The binder covers a mostly helical surface of a type II toxin-antitoxin HicA family toxin from Alphaproteobacteria, formed by helices near both ends of the chain and their adjoining loops. The structures below, like all effects on binding, come from computation rather than experiment.

Target: MTQIEKLYARLVKNRAAMRFADFERILKSFGFTLDRINGSHHIYKHPTVPRRLSIQPRGGQAKPYQIDQFLDMVEEFGLEMKK

Starting antibody Fv: VH: EVQLVESGGGLVQPGGSLRLSCAASGFTSRINLMNWVRQAPGKGLEWVGEILIAGNFDTTHYAESVKGRFTISRDDSKNSLYLQMNSLKTEDTAVYYCARFSPFPGRTRIFRDEPDPWGQGTTVTVSS VL: DIVMTQTPLSLSVTPGQPASISCKSSQSVVQSEGFTFLNWVLQKPGQSPQRLIYEGSNRASGVPDRFSGSGSGTDFTLKISRVEAEDVGVYYCMQTLGNTTFGQGTKLEIK

In silico complex, binder last:
């Protein structure tokens, strides 16, 4: 199991604190691509998701609310890691 | 109504094997965050193991007392969870439950109001 | 593994009186951002377990408001403001931060 798969499994289980950069790696592994940057907000898109995901760091960490939004998208749209 | 139903319990001799099933119904998404918990006669609850679905792979963890002997698996086409029990010992005698443990119920759109269900249990007796 | 210790292990209560159950974990089950990985589970006689409290203090659907959970860090409490006959059973605290572990259980009986 790869490092990114292990990070995601921990996120699903208990929403452990996660570095912002690691959260971005997880998004990309699910097929999200950066659409634009607006200030500190990184705005991501996915071809099967009809809305954007806006994320921004707080002290280098991913915000729990934004992690929840991503997990909701994974379940709602049946998203899978690429590969 | 979300529901979990265990089956496959029975009487087995020490050293034997048994496969338990947990059938899920009423869920609107893939069953995830699934656990096996057992309860020996007259005793408390003991966690056995878990399976997490992370995209296109599964992650499993086990209690030390069953590691290497028990294996959790799933079949999406049947909405089912399995516990393969090998090298059974008398101390494995228990009622076995499957259950979902969402760490953040009510915070995600899909799981907001859904309870984390437990099944009714299936009894495993390991005796010579 | 995180060890969960409940006190008391047995409790006998006159109907209408309050009850309190303590749960102590061997390490904090409260993580960054205030996430609390502490649950209370009730197993009524002859039934499978059911979740009572999640995230330390939130009542699960259908749980009466006479049940309340509180605490933080390593110390948690379940309170029943007025015990009723239907509250009989074994109460477990449960943490899901690491590999799931349960307290020993507290058997609640009516005097």
């Amino acid at each position: 199991m790869t490092q990114i798969e292990k990070l995601y499994a921990r996120l699903v289980k208990n929403r452990a604190a996660m570095r912002f950069a690691d959260f971005e790696r997880i998004l990309k592994s699910f097929g999200f691509t950066l659409d634009r940057i607006n200030g500190s907000h990184h705005i991501y898109k996915h071809p099967t998701v009809p809305r954007r995901l806006s994320i921004q760091p707080r002290g280098g960490q991913a915000k729990p609310y934004q992690i929840d939004q991503f997990l909701d998208m994974v379940e709602e749209f049946g998203l899978e890691m690429k590969k | 109504e979300v529901q979990l139903v265990e089956s496959g319990g029975g009487l087995v001799q020490p050293g034997g094997s048994l496969r338990l099933s947990c059938a899920a119904s009423g869920f609107t998404s893939r069953i995830n965050l699934m656990n096996w918990v057992r309860q020996a006669p007259g005793k408390g609850l003991e966690w056995v193991g878990e399976i997490l679905i992370a995209g296109n792979f599964d992650t499993t963890h086990y209690a030390e007392s069953v590691k290497g002997r028990f294996t959790i698996s799933r079949d999406d086409s049947k909405n089912s969870l399995y516990l393969q029990m090998n090298s059974l010992k008398t101390e494995d005698t228990a009622v076995y439950y499957c259950a979902r443990f969402s760490p953040f119920p009510g915070r995600t759109r899909i799981f907001r109001d859904e309870p984390d269900p437990w099944g009714q249990g299936t009894t495993v007796t390991v005796s010579s | 593994d995180i060890v969960m210790t409940q006190t008391p292990l047995s409790l006998s209560v006159t109907p209408g009186q309050p009850a309190s159950i303590s749960c102590k974990s061997s390490q904090s089950v409260v993580q960054s951002e205030g996430f609390t990985f502490l649950n209370w589970v009730l197993q009524k006689p002859g039934q499978s377990p059911q979740r009572l409290i999640y995230e330390g203090s939130n009542r699960a659907s259908g749980v009466p408001d006479r049940f309340s959970g509180s605490g933080s860090g390593t110390d948690f409490t379940l309170k029943i403001s007025r015990v009723e006959a239907e509250d009989v059973g074994v109460y477990y605290c449960m943490q899901t931060l690491g590999n799931t572990t349960f307290g020993q259980g507290t058997k609640l009986e009516i005097k």

H: and L: mark the binder's heavy and light chains, each numbered sequentially, and unprefixed residues belong to the target. Each step edits the template, the best design so far, and is compared with it.

Step 1 makes the edit L:Gln31→Asn in CDR-L1. The starting design cannot be placed reliably on the target, so the glutamine's contacts are unknown. The edit is predicted to strengthen binding greatly and enters the template. The asparagine hydrogen-bonds to the backbone of Asn14, suggesting that a side chain shorter by one methylene puts the amide at a suitable distance.

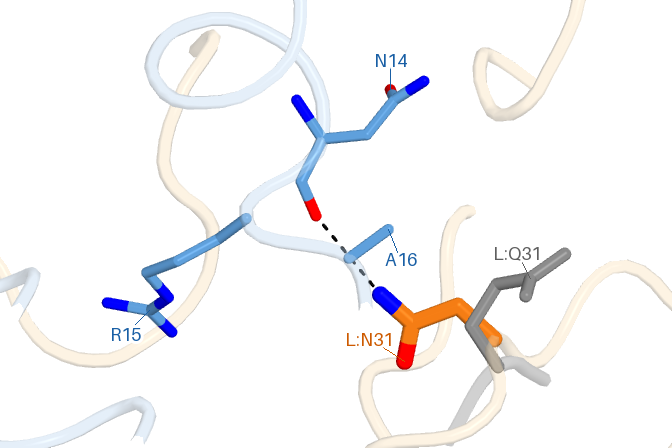
L:Gln31→Asn beside Asn14, Arg15 and Ala16, with the old side chain gray, the new one orange and target residues blue. Dashes in these pictures mark polar contacts in a single prediction; the description keeps to bonds found in a majority of the models.

Step 2 combines H:Gly106→Leu/L:Phe37→Asn. The CDR-H3 glycine has no consistent target contact, while the phenylalanine rests against Asn14. The pair is predicted to destabilize the complex severely and is dropped. No reliable pose remains. Lost aromatic packing or a less flexible loop could be responsible.

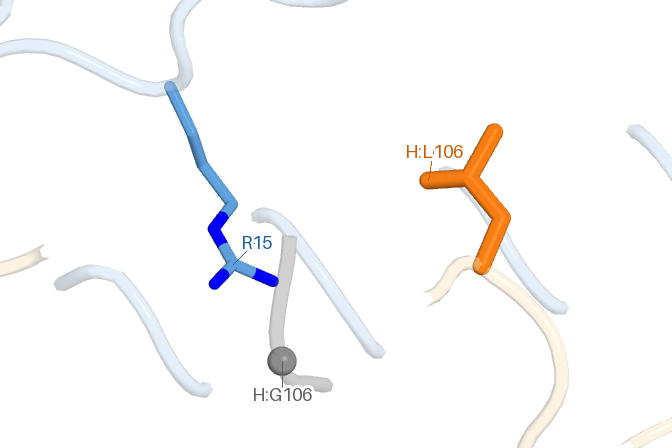
H:Gly106→Leu near Arg15, overlaid on the template's pose.

In step 3, H:Asp58→Pro replaces a CDR-H2 residue that only grazes Met1. Predicted affinity is about the same, and the template stays. Proline finds no lasting partner, although H:Leu33 and H:Leu52 now meet Lys13. This side chain probably matters little to the interface.

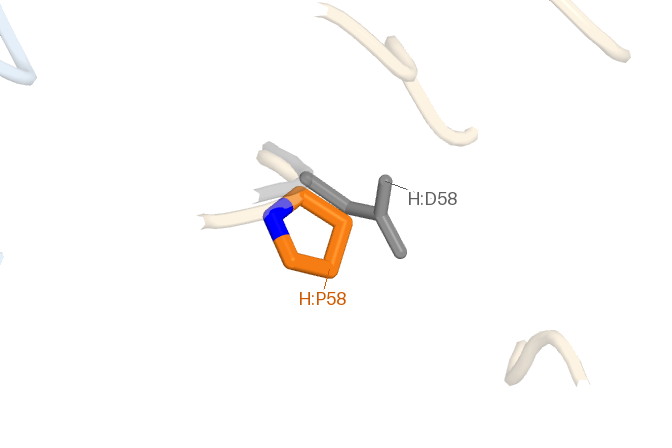
H:Asp58→Pro, with no target residue close enough to draw.

Step 4 tries H:Arg107→Asn/L:Asn31→Ile. The arginine forms a salt bridge with Asp68, and the light-chain asparagine bonds to the Asn14 backbone. These edits are expected to reduce affinity sharply, and neither is kept. The variant cannot be docked with confidence. It gives up both a charge pair and a hydrogen-bonding amide, and either loss might be enough.

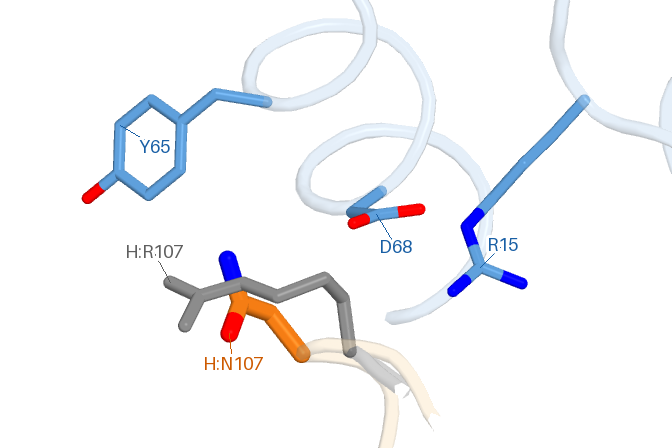
H:Arg107→Asn with Arg15, Tyr65 and Asp68.

Step 5, H:Pro105→Asp/L:Gly98→Tyr, changes residues that brush Arg15 and Lys13, respectively. It is predicted to weaken binding and is set aside. The tyrosine's backbone bonds to Lys13 and L:Leu97 meets Asn14, but the aspartate makes no persistent contact and H:Asn56 loses its hydrogen bond to the Met81 backbone. Removing proline may also loosen CDR-H3.

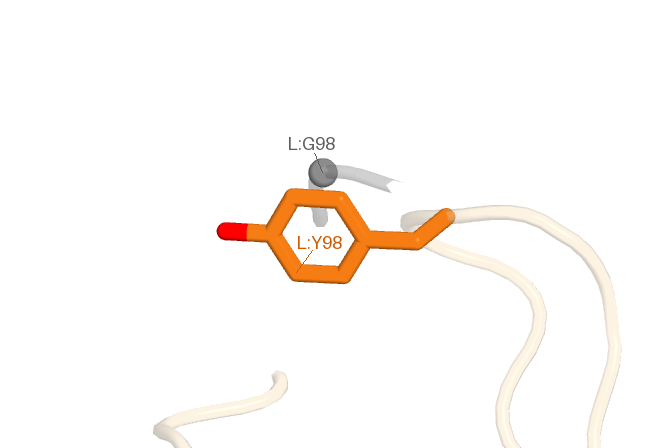
L:Gly98→Tyr, with no target residue within drawing range.

Step 6 introduces H:Arg30→Asn/H:Glu50→Tyr. The CDR-H1 arginine lies against Gly78 and bonds through its backbone to Glu75, while the CDR-H2 glutamate forms a salt bridge with Lys13. Together the edits are predicted to stabilize the complex, and both join the template. The asparagine keeps the backbone bond, and the tyrosine and H:Leu33 pack against Lys13. New hydrogen bonds link L:Asn31 to the Arg15 backbone and the L:Thr96 backbone to Lys13. Packing around the lysine may compensate for the salt bridge, though this step cannot apportion the gain.

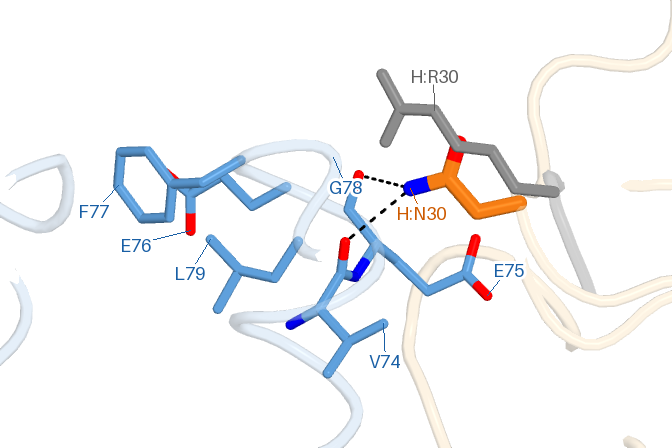
H:Arg30→Asn beside the target segment from Val74 to Leu79.

Step 7 reverses one of those edits with H:Asn30→Arg, at a residue whose backbone bonds to Glu75. The reversal is expected to reduce affinity, so asparagine stays. Arginine retains a backbone bond to Glu75, touches Gly78 and forms a salt bridge with Glu80, but H:Ile31 loses its packing against Glu75. The long side chain may disturb its neighbours enough to offset the charge pair. Asparagine thus appears to contribute in this template.

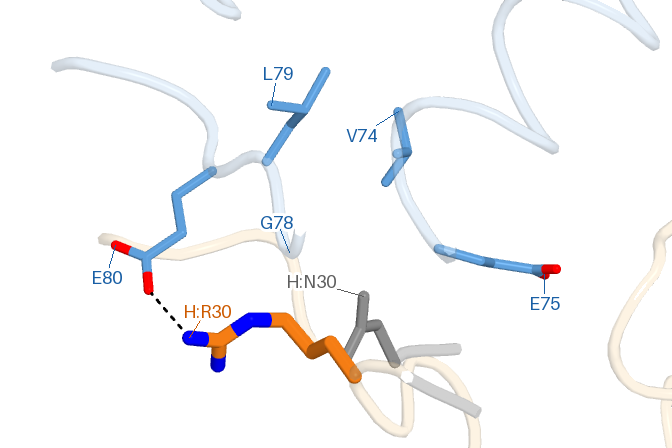
H:Asn30→Arg with Glu75, Gly78 and Glu80.

Step 8 is H:Leu52→Asp, where the CDR-H2 leucine sits against Ala9 and Val12. The edit is predicted to weaken binding drastically and is rejected. No dependable pose emerges, probably because a carboxylate is costly to strip of water and these nonpolar residues offer nothing in return.

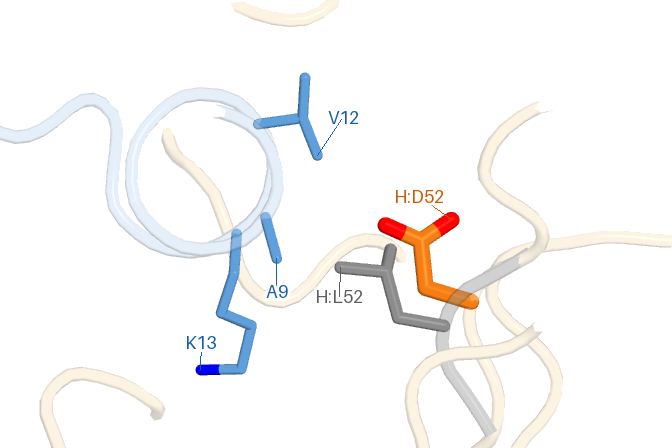
H:Leu52→Asp near Ala9, Val12 and Lys13, overlaid on the template's pose.

Step 9 pairs H:Ile110→Ser/L:Phe35→Tyr. The isoleucine contacts Glu75 and the phenylalanine lies against Arg15. This combination is expected to reduce affinity greatly, leaving the template unchanged. Tyrosine still meets Arg15 and the L:Gly98 backbone gains a bond to Lys13. However, serine has no stable contact, H:Ser29 and H:Asn30 lose their bonds to Glu75, and H:Asn56 leaves Glu80. The pattern hints at lost support around Glu75, although neither edit is tested alone.

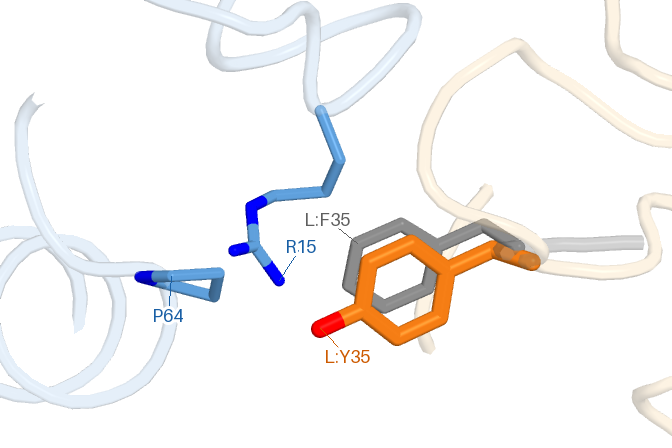
L:Phe35→Tyr with Arg15 and Pro64.

In step 10, L:Asn31→His replaces the amide that bonds to the backbones of Asn14 and Arg15. Histidine is predicted to destabilize the complex strongly and is not adopted. It leans on Ala16 without making either bond, and L:Glu33 loses contact with Ala17. Like glutamine, it probably has the wrong reach or shape for this stretch of backbone.

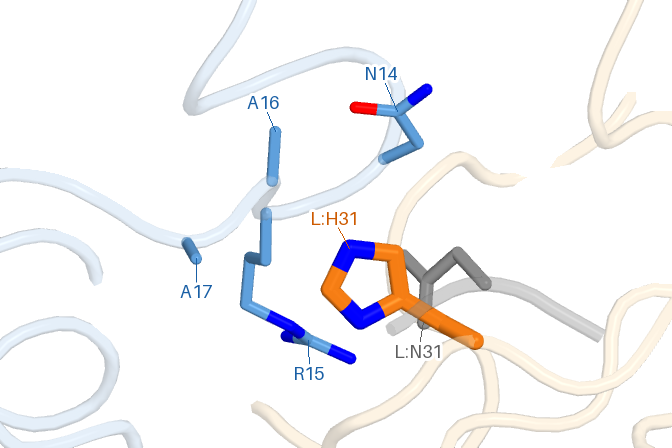
L:Asn31→His beside Asn14, Arg15, Ala16 and Ala17.

Step 11 applies H:Thr59→Glu/L:Leu97→Tyr. The threonine touches Met1, and the CDR-L3 leucine bonds through its backbone to Asn14. The edits are predicted to weaken binding and are discarded. Glutamate only skims Ala9, while the tyrosine's backbone bonds to Lys13 and Asn14. CDR-H2 gains contacts with Glu5 and Lys13, but CDR-H1 loses hydrogen bonds and packing at Glu75. The binder may be shifting toward one helix at the other's expense.

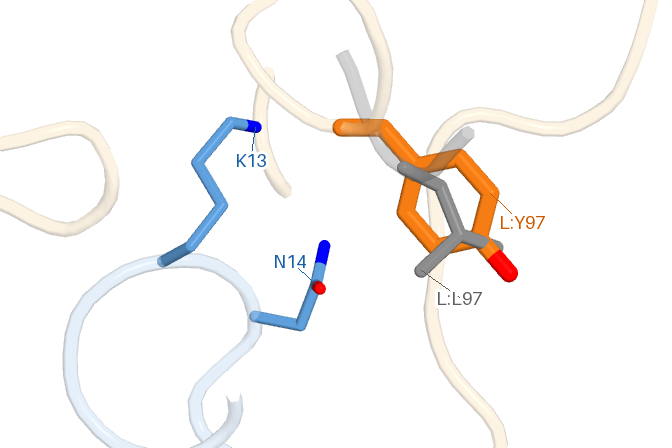
L:Leu97→Tyr with Lys13 and Asn14.

Step 12 makes the edits H:Ile31→Leu/H:Leu52→Glu. The isoleucine contacts Val12 and Glu75, with a backbone bond to the latter, and H:Leu52 covers Ala9 and Val12. The pair is expected to reduce affinity steeply, and the template stands. No trustworthy pose is found. As in step 8, an acid facing nonpolar residues is a plausible cause, though the altered branching at H:31 may contribute.

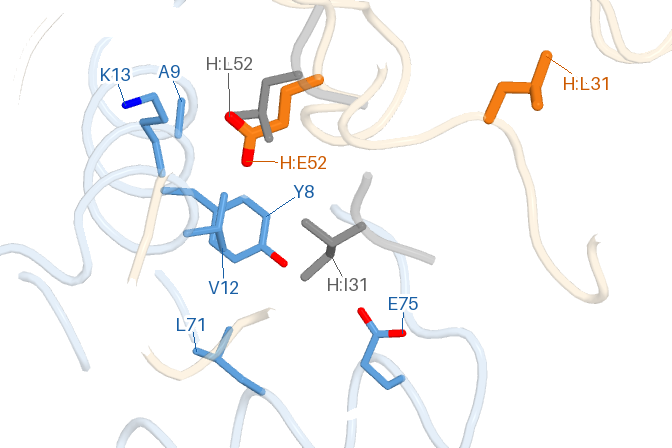
H:Ile31→Leu/H:Leu52→Glu near Ala9, Val12, Lys13 and Glu75, overlaid on the template's pose.

Step 13, H:Ala54→Leu, enlarges a CDR-H2 residue that touches Tyr8. It is expected to enhance affinity and is carried forward. Leucine spans Tyr8, Ala9 and Val12, while H:Asn30 exchanges its bond to Glu75 for one to the Leu79 backbone. Fuller coverage of the hydrophobic helix face seems to outweigh H:Leu52 losing Val12 and L:Asn31 losing its bond to Arg15.

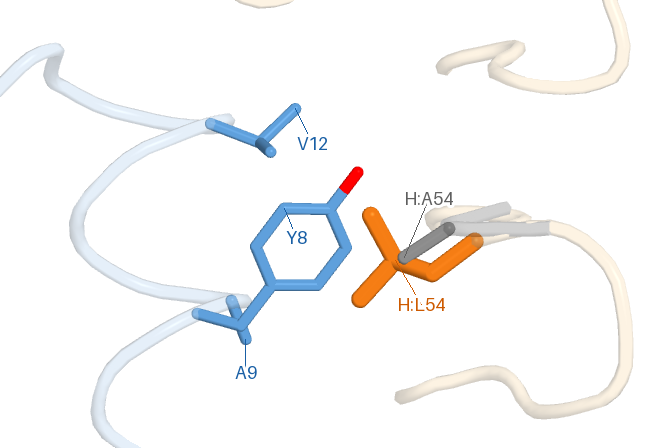
H:Ala54→Leu with Tyr8, Ala9 and Val12.

Step 14 repeats H:Asn30→Arg, now that the asparagine touches Gly78 and bonds to the Leu79 backbone. Predicted binding is essentially unchanged, and the template keeps asparagine. Arginine again pairs with Glu80, and CDR-H3 adds contacts with Asn14, Leu71 and Glu75. Gains and losses apparently balance here, so the cost seen in step 7 seems to depend on the surroundings.

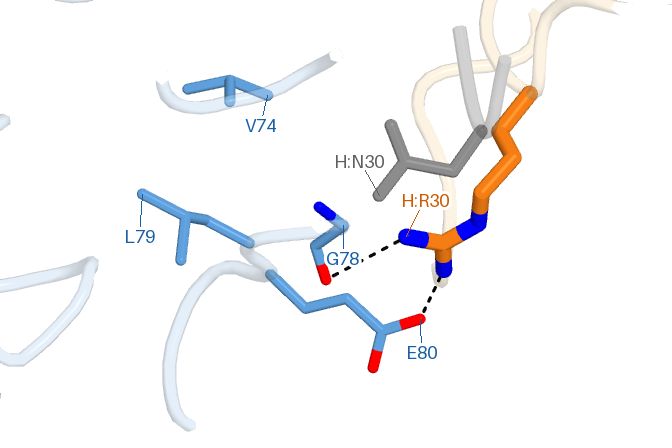
H:Asn30→Arg with Val74, Gly78, Leu79 and Glu80.

Step 15 tests H:Thr59→Trp/L:Glu33→Phe, at residues touching Met1 and Ala17, respectively. The pair is predicted to destabilize the complex and is not retained. Both contacts persist, with tryptophan also reaching Ala9 and Arg10 and phenylalanine reaching Pro64. The light chain gains contacts at Asn14 and Arg15, while H:Asn30 loses its bond to Leu79. These changes, mostly gains, do not readily explain the result.

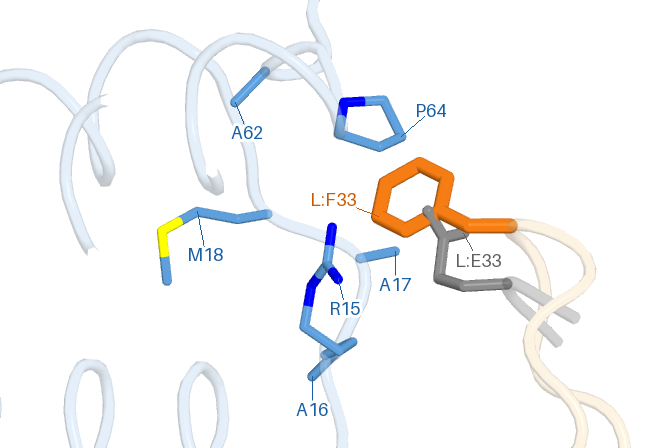
L:Glu33→Phe with target residues including Arg15, Ala17 and Pro64.

The best design is the template from step 13, carrying H:Arg30→Asn/H:Glu50→Tyr/H:Ala54→Leu/L:Gln31→Asn. Its interface is modelled with confidence, and it is predicted to bind far more strongly than the start.

Final design: VH: EVQLVESGGGLVQPGGSLRLSCAASGFTSNINLMNWVRQAPGKGLEWVGYILILGNFDTTHYAESVKGRFTISRDDSKNSLYLQMNSLKTEDTAVYYCARFSPFPGRTRIFRDEPDPWGQGTTVTVSS VL: DIVMTQTPLSLSVTPGQPASISCKSSQSVVNSEGFTFLNWVLQKPGQSPQRLIYEGSNRASGVPDRFSGSGSGTDFTLKISRVEAEDVGVYYCMQTLGNTTFGQGTKLEIK

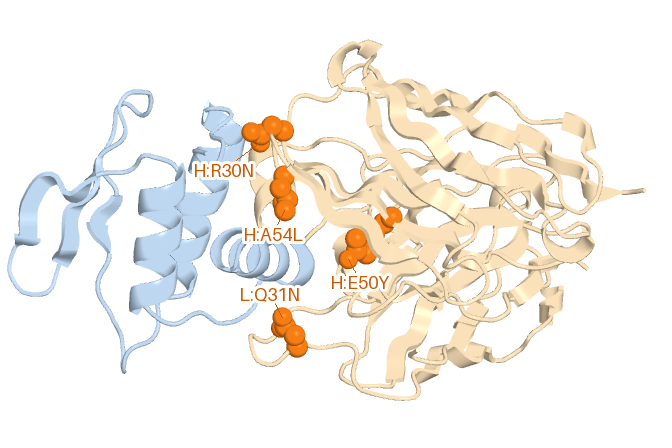
The final complex, with the target pale blue, the binder pale orange and side chains that differ from the start as orange spheres.

The predictions favor hydrophobic coverage of the helix face bearing Tyr8, Ala9 and Val12, supplied by leucines at H:52 and H:54 alongside H:Phe57, H:Pro103 and H:Phe104. At L:31 they favor a short amide that can bond to the Asn14 backbone, with H:Tyr50, L:Phe37 and L:Phe35 laying aromatic rings against Lys13, Asn14 and Arg15, although those rings are never tested singly. Toward the target's C-terminus, the preferred design uses small polar side chains: H:Ser29 bonds to Glu75, and H:Asn30 and H:Asn56 to the backbones of Leu79 and Met81.

The predictions argue against an acid at H:52, glutamine or histidine at L:31, and combinations that strip CDR-H1 of its hydrogen bonds to Glu75. Extra contacts alone are a poor guide, since neither a salt bridge from H:30 to Glu80 nor paired large aromatics at H:59 and L:33 improves predicted binding.